Nanobody variants against a Streptomyces PepSY domain-containing protein

Target, a PepSY domain-containing protein from Streptomyces (possibly a single domain of it): MRRIDSEQARQIVESGQVMPREELERIAAARHPARQDVLGFEYGEDETAPGRYRFAVEVEDAAGVVWWIELNAHTGEILEEDNSANR

Starting binder, a 125-residue nanobody: QVQLVESGGGLVQAGGSLRLSCAASGSDLSKYAVGWYRQAPGKQRELVAAIMGYRIKLYADSVKGRFTISRGNAKNTVYLQMNSLSVEDTAVYYCAAGPSKDVDDISNEDAIDYWGQGTQVTVSS

Structure prediction before any mutation:
Amino acid sequence: MRRIDSEQARQIVESGQVMPREELERIAAARHPARQDVLGFEYGEDETAPGRYRFAVEVEDAAGVVWWIELNAHTGEILEEDNSANR
Amino acid sequence: QVQLVESGGGLVQAGGSLRLSCAASGSDLSKYAVGWYRQAPGKQRELVAAIMGYRIKLYADSVKGRFTISRGNAKNTVYLQMNSLSVEDTAVYYCAAGPSKDVDDISNEDAIDYWGQGTQVTVSS
């Protein structure tokens, strides 16, 4: 996914093309309950499908494992999830 | 109350490489957006690179492909690997940290809570 800067992200959210950040974060947080930290987020565009957007978030769970979660920004569907060994 | 200390600056020939380190005392940098700024004599201070979490990164166009920002294994450390250096990269480099979850906010100096003292990088031809 190619990163979208926050100005571009604001525009696609305001146009109604994608879900707002808070809703997408809530969906991602539900995958990793209680005591997790959100380390950061970004919107991105699918490199092979212009106009299709993703939302990525990094979370740290209670065991210190860092997760990368990619959602379909249009629907909130979880598309990809991986983790790095605890850093 | 985070204290940031840069290291790794120095004199290097054009085409060479340097690795800058930013270490925080008494705090976990992994929960901060962290950026490297630079200021050459007579120029405005500019953002060079920023990181949020472990994978969310941005770079100034002038350094893209040559510089890499990363977090260290310790949660209090951030690095800037600088390759293919040229005389235009000569500047004082500053580490900066802010509490935002959006990496673009680090490009706004008003959003930065902590600055390091700076480390000099000098590239000779």

The site lies mostly on target strands carrying Leu39 to Glu42, Ala56 to Glu60, Trp68 and Asp82, with Arg3 and Ser6 contributing near the N-terminus. Numbering is sequential along each chain and follows no antibody scheme. Every structure and outcome here is computed, and none is confirmed by experiment. Each mutant is built on the running best, which changes only when a mutant outranks it.

The predicted outcome of L58K, in CDR2, is essentially no change in target engagement. Leucine and lysine both only graze target Arg3, so there seems little to gain or lose. Leucine stays.

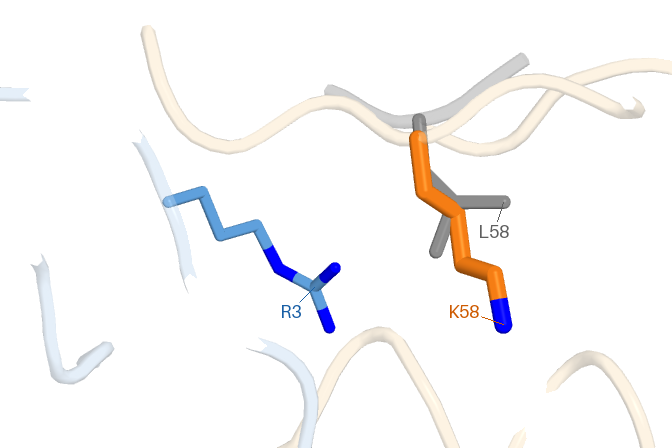
L58K beside target Arg3, with the old side chain gray, the new one orange and target residues blue. Here and below, any dashes link polar atoms that lie close in one sampled model; only those that persist from model to model count as bonds in the text.

Under R55L, also in CDR2, predicted binding is far worse. The binder's Arg55 forms a salt bridge with target Asp82, lies against Glu58 and Trp68, and hydrogen bonds to Glu58 through its backbone. The leucine mutant cannot be placed reliably, which suggests that this acidic patch needs a long, positive side chain.

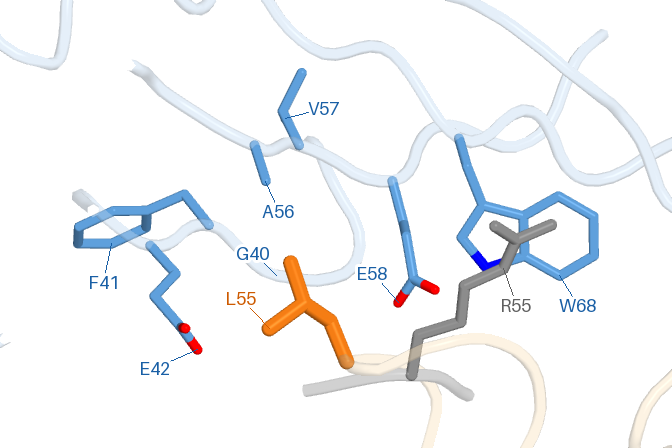
R55L with target Gly40 to Glu42, Ala56 to Glu58 and Trp68.

If S30I and K31R are made in CDR1, binding is likely to be better. Ile30 rests against target Leu39, which serine hardly reaches. Arg31 trades lysine's salt bridge to target Asp37 for one to Glu60, hydrogen bonds to Gln36 and the Asp37 backbone, and also meets Leu39. Either added nonpolar contact or arginine's extra hydrogen bonding could be responsible. Both substitutions are carried forward.

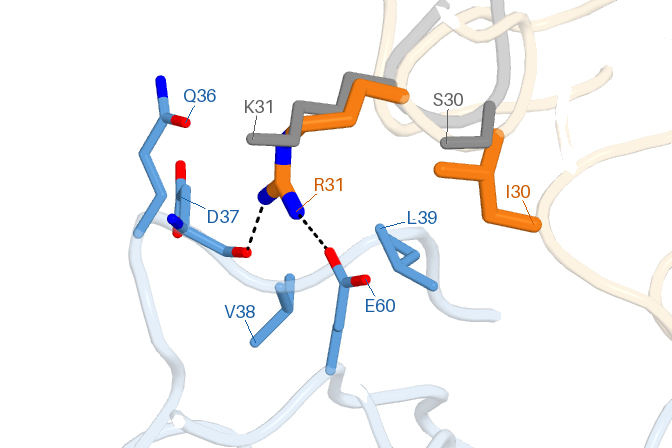
S30I and K31R with target Gln36 to Leu39 and Glu60.

The mutant combining R31K with I112V in CDR3 should bind about as well as the running best. Lys31 keeps only a faint touch on target Gln36, and binder position 112 has no stable contact either way. Arginine's network therefore looks dispensable here. Neither substitution is kept.

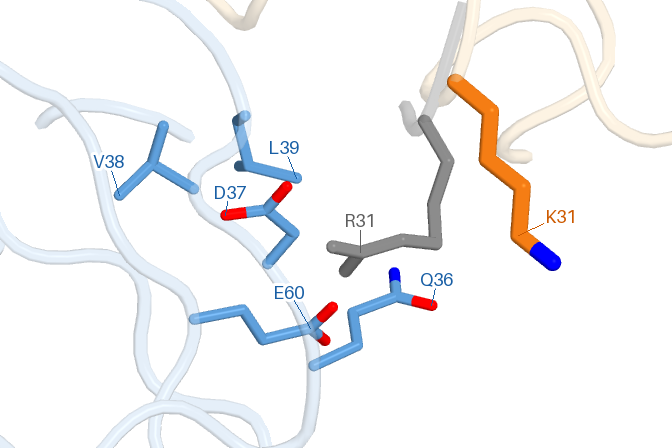
R31K with target Gln36 to Leu39 and Glu60.

Benchmarked against the running best, R55K with D104Y in CDR3 ranks far lower for predicted binding. Lys55 still pairs with target Asp82. Tyr104 lies against target Arg3, Asp5 and Ser6, but lacks aspartate's salt bridge to Arg3 and hydrogen bonds to Ser6. Those polar losses are a plausible cause, though CDR1 also loses target Leu39 and neither substitution is tested alone.

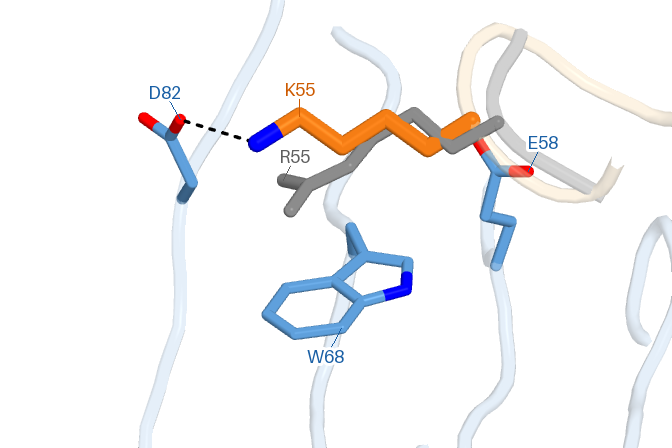
R55K with target Glu58, Trp68 and Asp82.

The prediction is that I56N, in CDR2, greatly weakens the interface. Ile56 covers target Gly40, Phe41, Glu42 and Trp68. Asparagine gains a hydrogen bond to the Phe41 backbone but packs only against Glu42. That bond apparently cannot repay the lost nonpolar coverage.

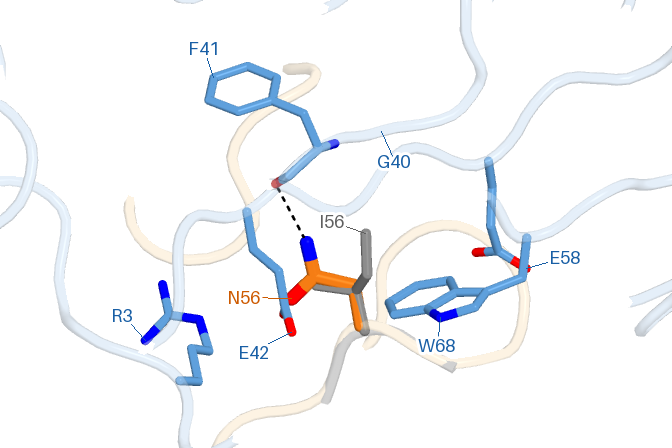
I56N with target Arg3, Gly40 to Glu42, Glu58 and Trp68.

The expected outcome of I30M with D104M is a loss of engagement. Met30 only brushes target Leu39 and Val66. Met104 still touches target Ser6, but gives up the hydrogen bonds to it and the salt bridge to Arg3. Both positions lose contacts, so both may contribute.

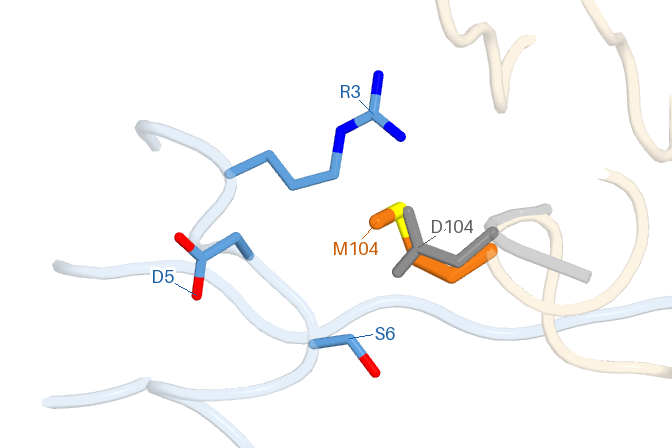
D104M with target Arg3, Asp5 and Ser6.

Under R55Q with K101G in CDR3, modelled binding is worse. Neutral Gln55 retains the backbone bond to target Glu58 and contact with Trp68, but not the Asp82 salt bridge. Gly101 preserves a backbone bond to target Phe41 while losing lysine's packing and its salt bridges to Glu25 and Asp37. Removing positive charges from beside an acidic surface may explain the drop.

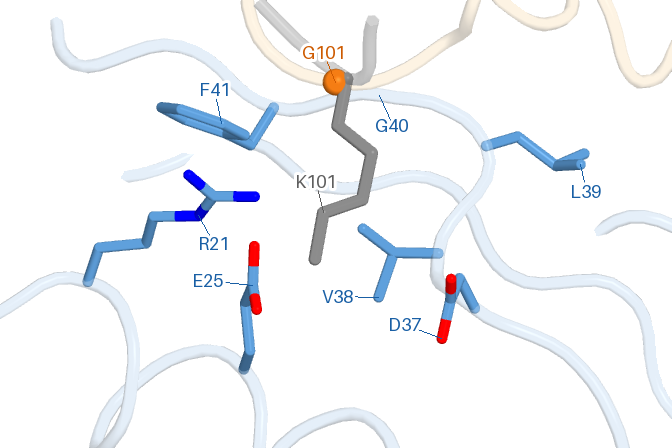
K101G with target Arg21, Glu25 and Asp37 to Phe41.

If M52A is made in CDR2, binding is likely to be better. Methionine lies against target Leu39 and Gly40, which alanine scarcely reaches. However, the binder's Gly53 now forms a backbone-to-backbone hydrogen bond with target Leu39, and its Tyr54 settles against the same residue. The smaller side chain probably lets the loop approach the strand. Ala52 joins the running best.

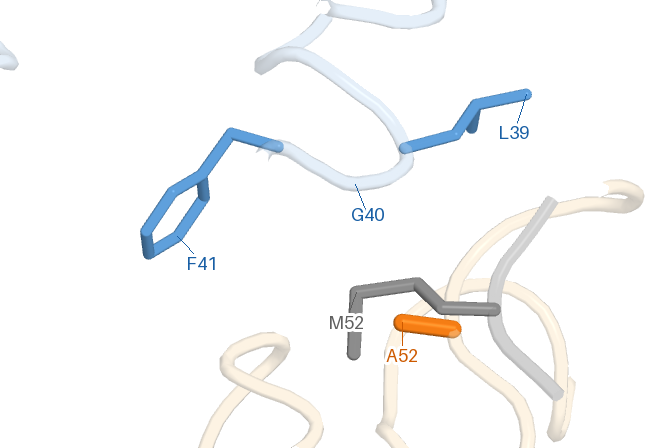
M52A with target Leu39, Gly40 and Phe41.

The mutant with G53P and K101P is expected to bind far less tightly than the running best. Gly53 supplies the backbone bond to target Leu39, and Lys101 lies along target Val38 and Phe41. With the prolines, no dependable complex emerges. Proline lacks an amide hydrogen and restricts the backbone, which could disrupt either contact.

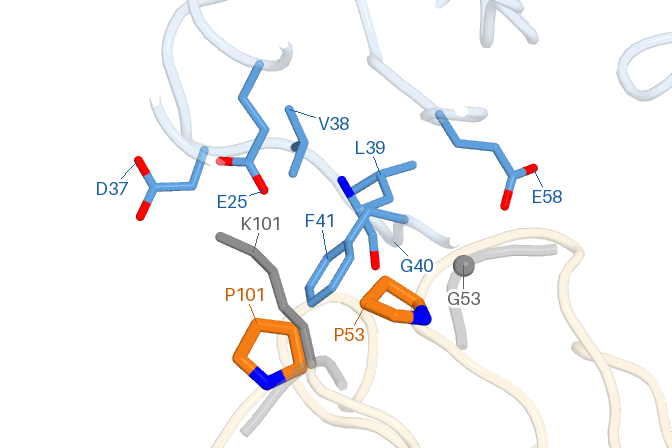
G53P and K101P laid onto the earlier design's pose, with target Glu25, Asp37 to Phe41 and Glu58.

Against the running best, G53Y with R55Y ranks far lower for computed binding. Its placement is too uncertain to assign contacts. A ring at binder position 53 may crowd the approach to target Leu39, while Tyr55 has no positive charge to offer target Asp82.

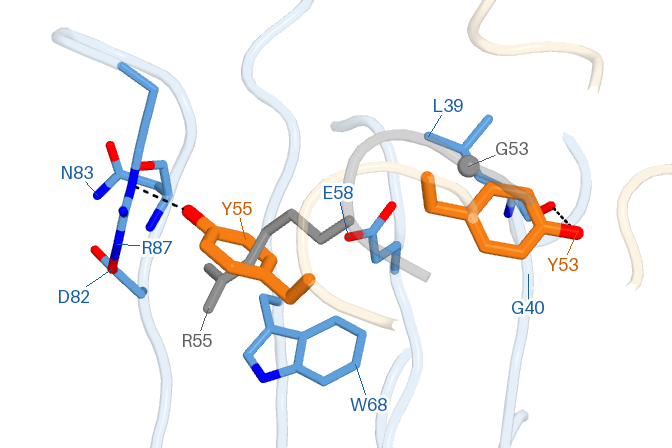
G53Y and R55Y with target residues including Leu39, Glu58, Trp68 and Asp82.

The prediction is that I30S with R31K leaves the interface about as strong. Ser30 largely lets go of target Leu39, while Lys31 forms salt bridges with target Asp37 and Glu60. This reverses the earlier CDR1 pair at no clear cost, suggesting that it matters less once Ala52 is present. The running best keeps Ile30 and Arg31.

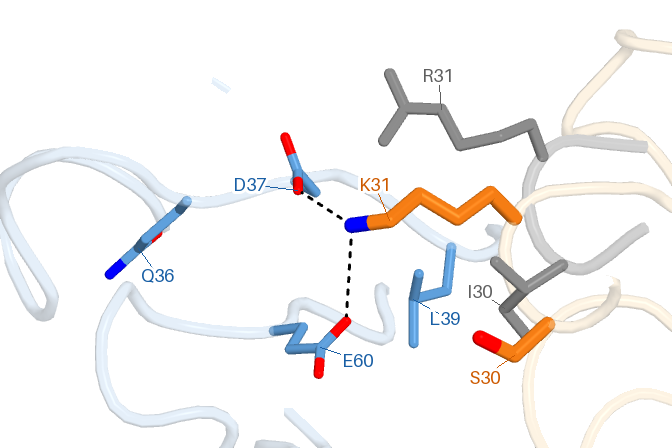
I30S and R31K with target Gln36, Asp37, Leu39 and Glu60.

The predicted outcome of I56F with V103I in CDR3 is an improvement. Phe56 keeps target Gly40 to Glu42, leaves Trp68 and extends over Ala56, Val57 and Glu58. The binder's Arg55 adds a salt bridge to target Glu58. Residue 103 only skims target Arg3 before and after, so the broad ring lying across two strands is the likelier cause, though it is not tested alone. Both substitutions are carried forward.

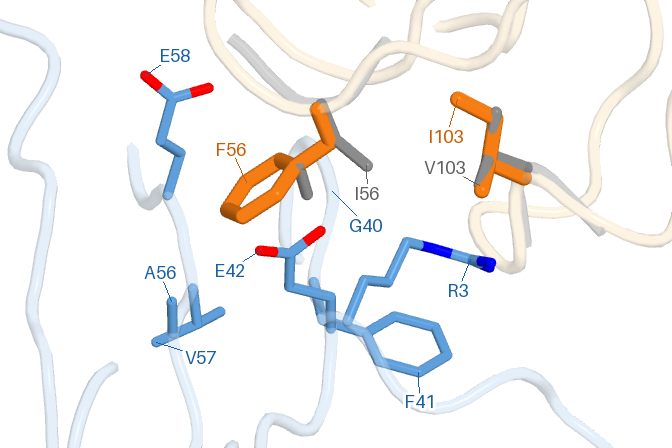
I56F and V103I with target Arg3, Gly40 to Glu42 and Ala56 to Glu58.

Under G53I with D104K, predicted binding is far worse, and the mutant has no reliable placement. Branched Ile53 may obstruct the backbone bond to target Leu39. Lys104 puts a positive charge where aspartate pairs with target Arg3, so repulsion is also possible.

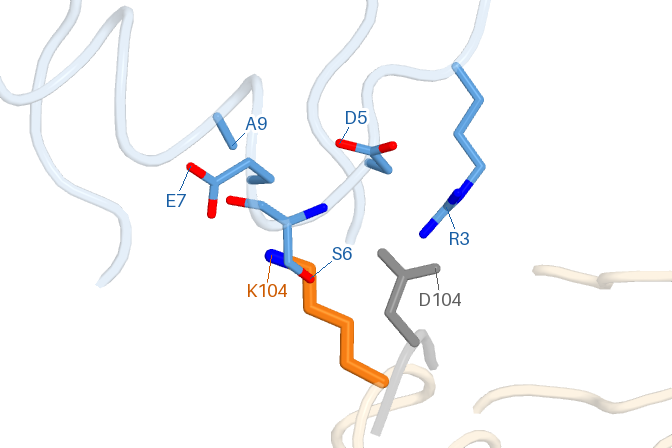
D104K laid onto the earlier design's pose, with target Arg3, Asp5, Ser6, Glu7 and Ala9.

If R31K and F56L are made, binding is likely to be poorer. Lys31 loses the salt bridge to target Glu60. Leu56 covers the same residues that isoleucine does, giving up target Ala56 to Glu58, and the binder's Arg55 loses its Glu58 salt bridge. Since earlier mutants tolerate Lys31, suspicion falls mainly on the missing ring.

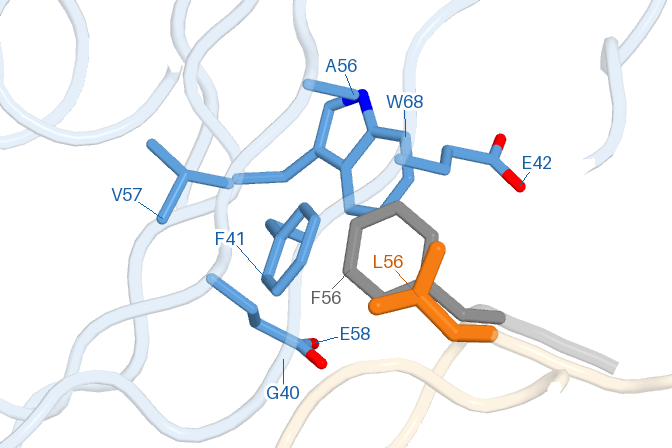
F56L with target Gly40 to Glu42, Ala56 to Glu58 and Trp68.

The mutant with R31D and R55Y is expected to bind far less tightly than the running best. Asp31 turns a like-charge approach to target Arg35 into a salt bridge, but forfeits the one to Glu60. Tyr55 lies against target Glu58, Trp68 and Arg87 without arginine's salt bridges or backbone bond. Packing alone seems a poor replacement there, although Asp31 may share the cost.

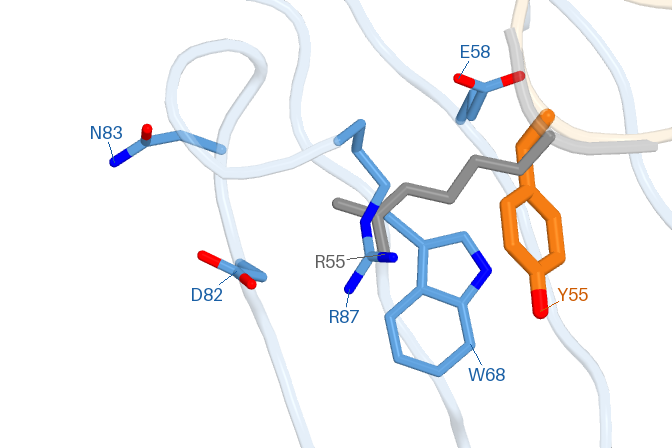
R55Y with target Glu58, Trp68, Asp82, Asn83 and Arg87.

Compared with the running best, R55K with F56M ranks lower for predicted binding. Met56 covers most of phenylalanine's footprint but misses target Glu58. Lys55 is still positive, yet loses the salt bridges to target Glu58 and Asp82. Arginine's reach and forked tip may matter as well as its charge.

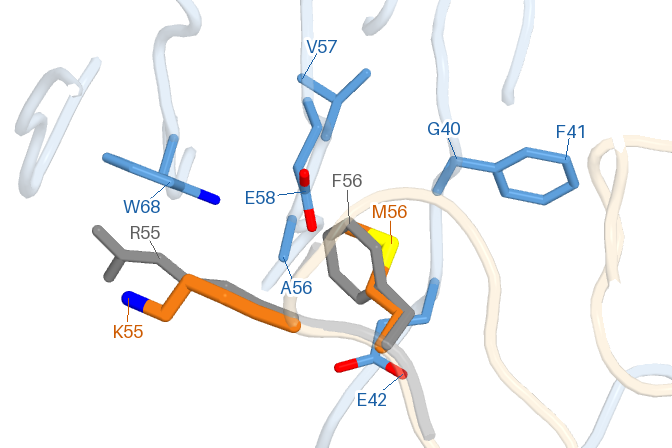
R55K and F56M with target Gly40 to Glu42, Ala56 to Glu58 and Trp68.

The prediction is that G53P with D104E greatly weakens the interface. Glu104 retains the salt bridge to target Arg3 and the hydrogen bonds to Ser6. Pro53 touches target Leu39 but loses the backbone bond, while the binder's Ile30 leaves Leu39 and its Arg55 loses the salt bridge to target Glu58. The contacts point toward proline without clearing glutamate.

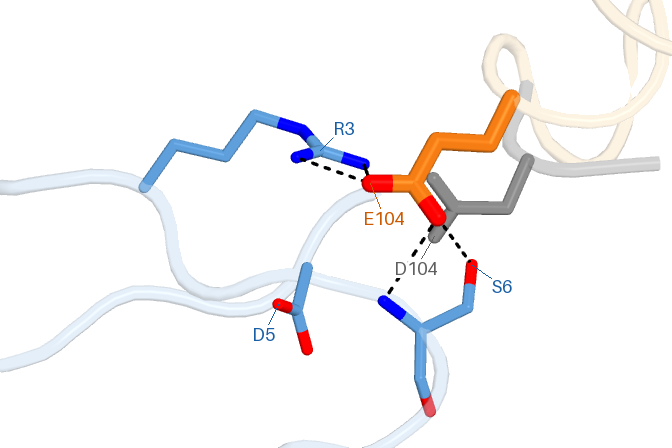
D104E with target Arg3, Asp5 and Ser6.

The best design overall carries S30I, K31R, M52A, I56F and V103I. It ranks far above the start for predicted binding, and its interface is modelled with confidence.

Final binder: QVQLVESGGGLVQAGGSLRLSCAASGSDLIRYAVGWYRQAPGKQRELVAAIAGYRFKLYADSVKGRFTISRGNAKNTVYLQMNSLSVEDTAVYYCAAGPSKDIDDISNEDAIDYWGQGTQVTVSS

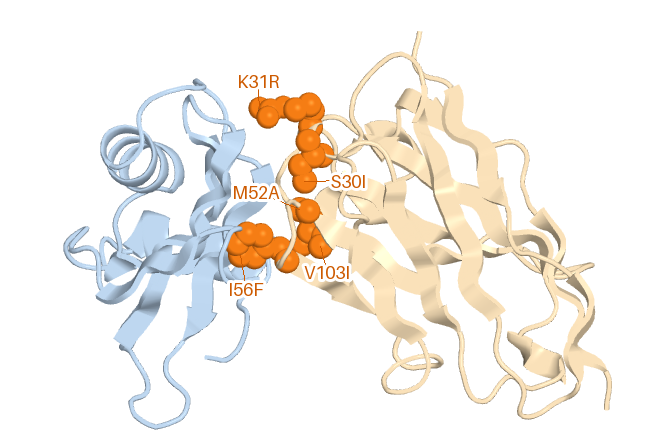
The final complex, with the target pale blue, the binder pale orange and side chains that differ from the start as orange spheres.

The predictions favor a binder whose CDR2 lies close against the target strands. That means a small alanine at 52, glycine at 53 for the backbone bond to target Leu39, arginine at 55 for target Glu58 and Asp82, and a broad nonpolar ring at 56 spanning target Gly40 to Glu42 and Ala56 to Glu58. In CDR3, they favor keeping Lys101 along target Val38 to Phe41 and Asp104 at target Arg3 and Ser6. The case for binder positions 53, 101 and 104, and for the ring at 56, rests on paired substitutions. Positions 30, 31 and 58 appear more forgiving. The changes to avoid are bulk or proline at 53, replacing arginine at 55, a small polar residue at 56, and removing the charge at 101 or 104.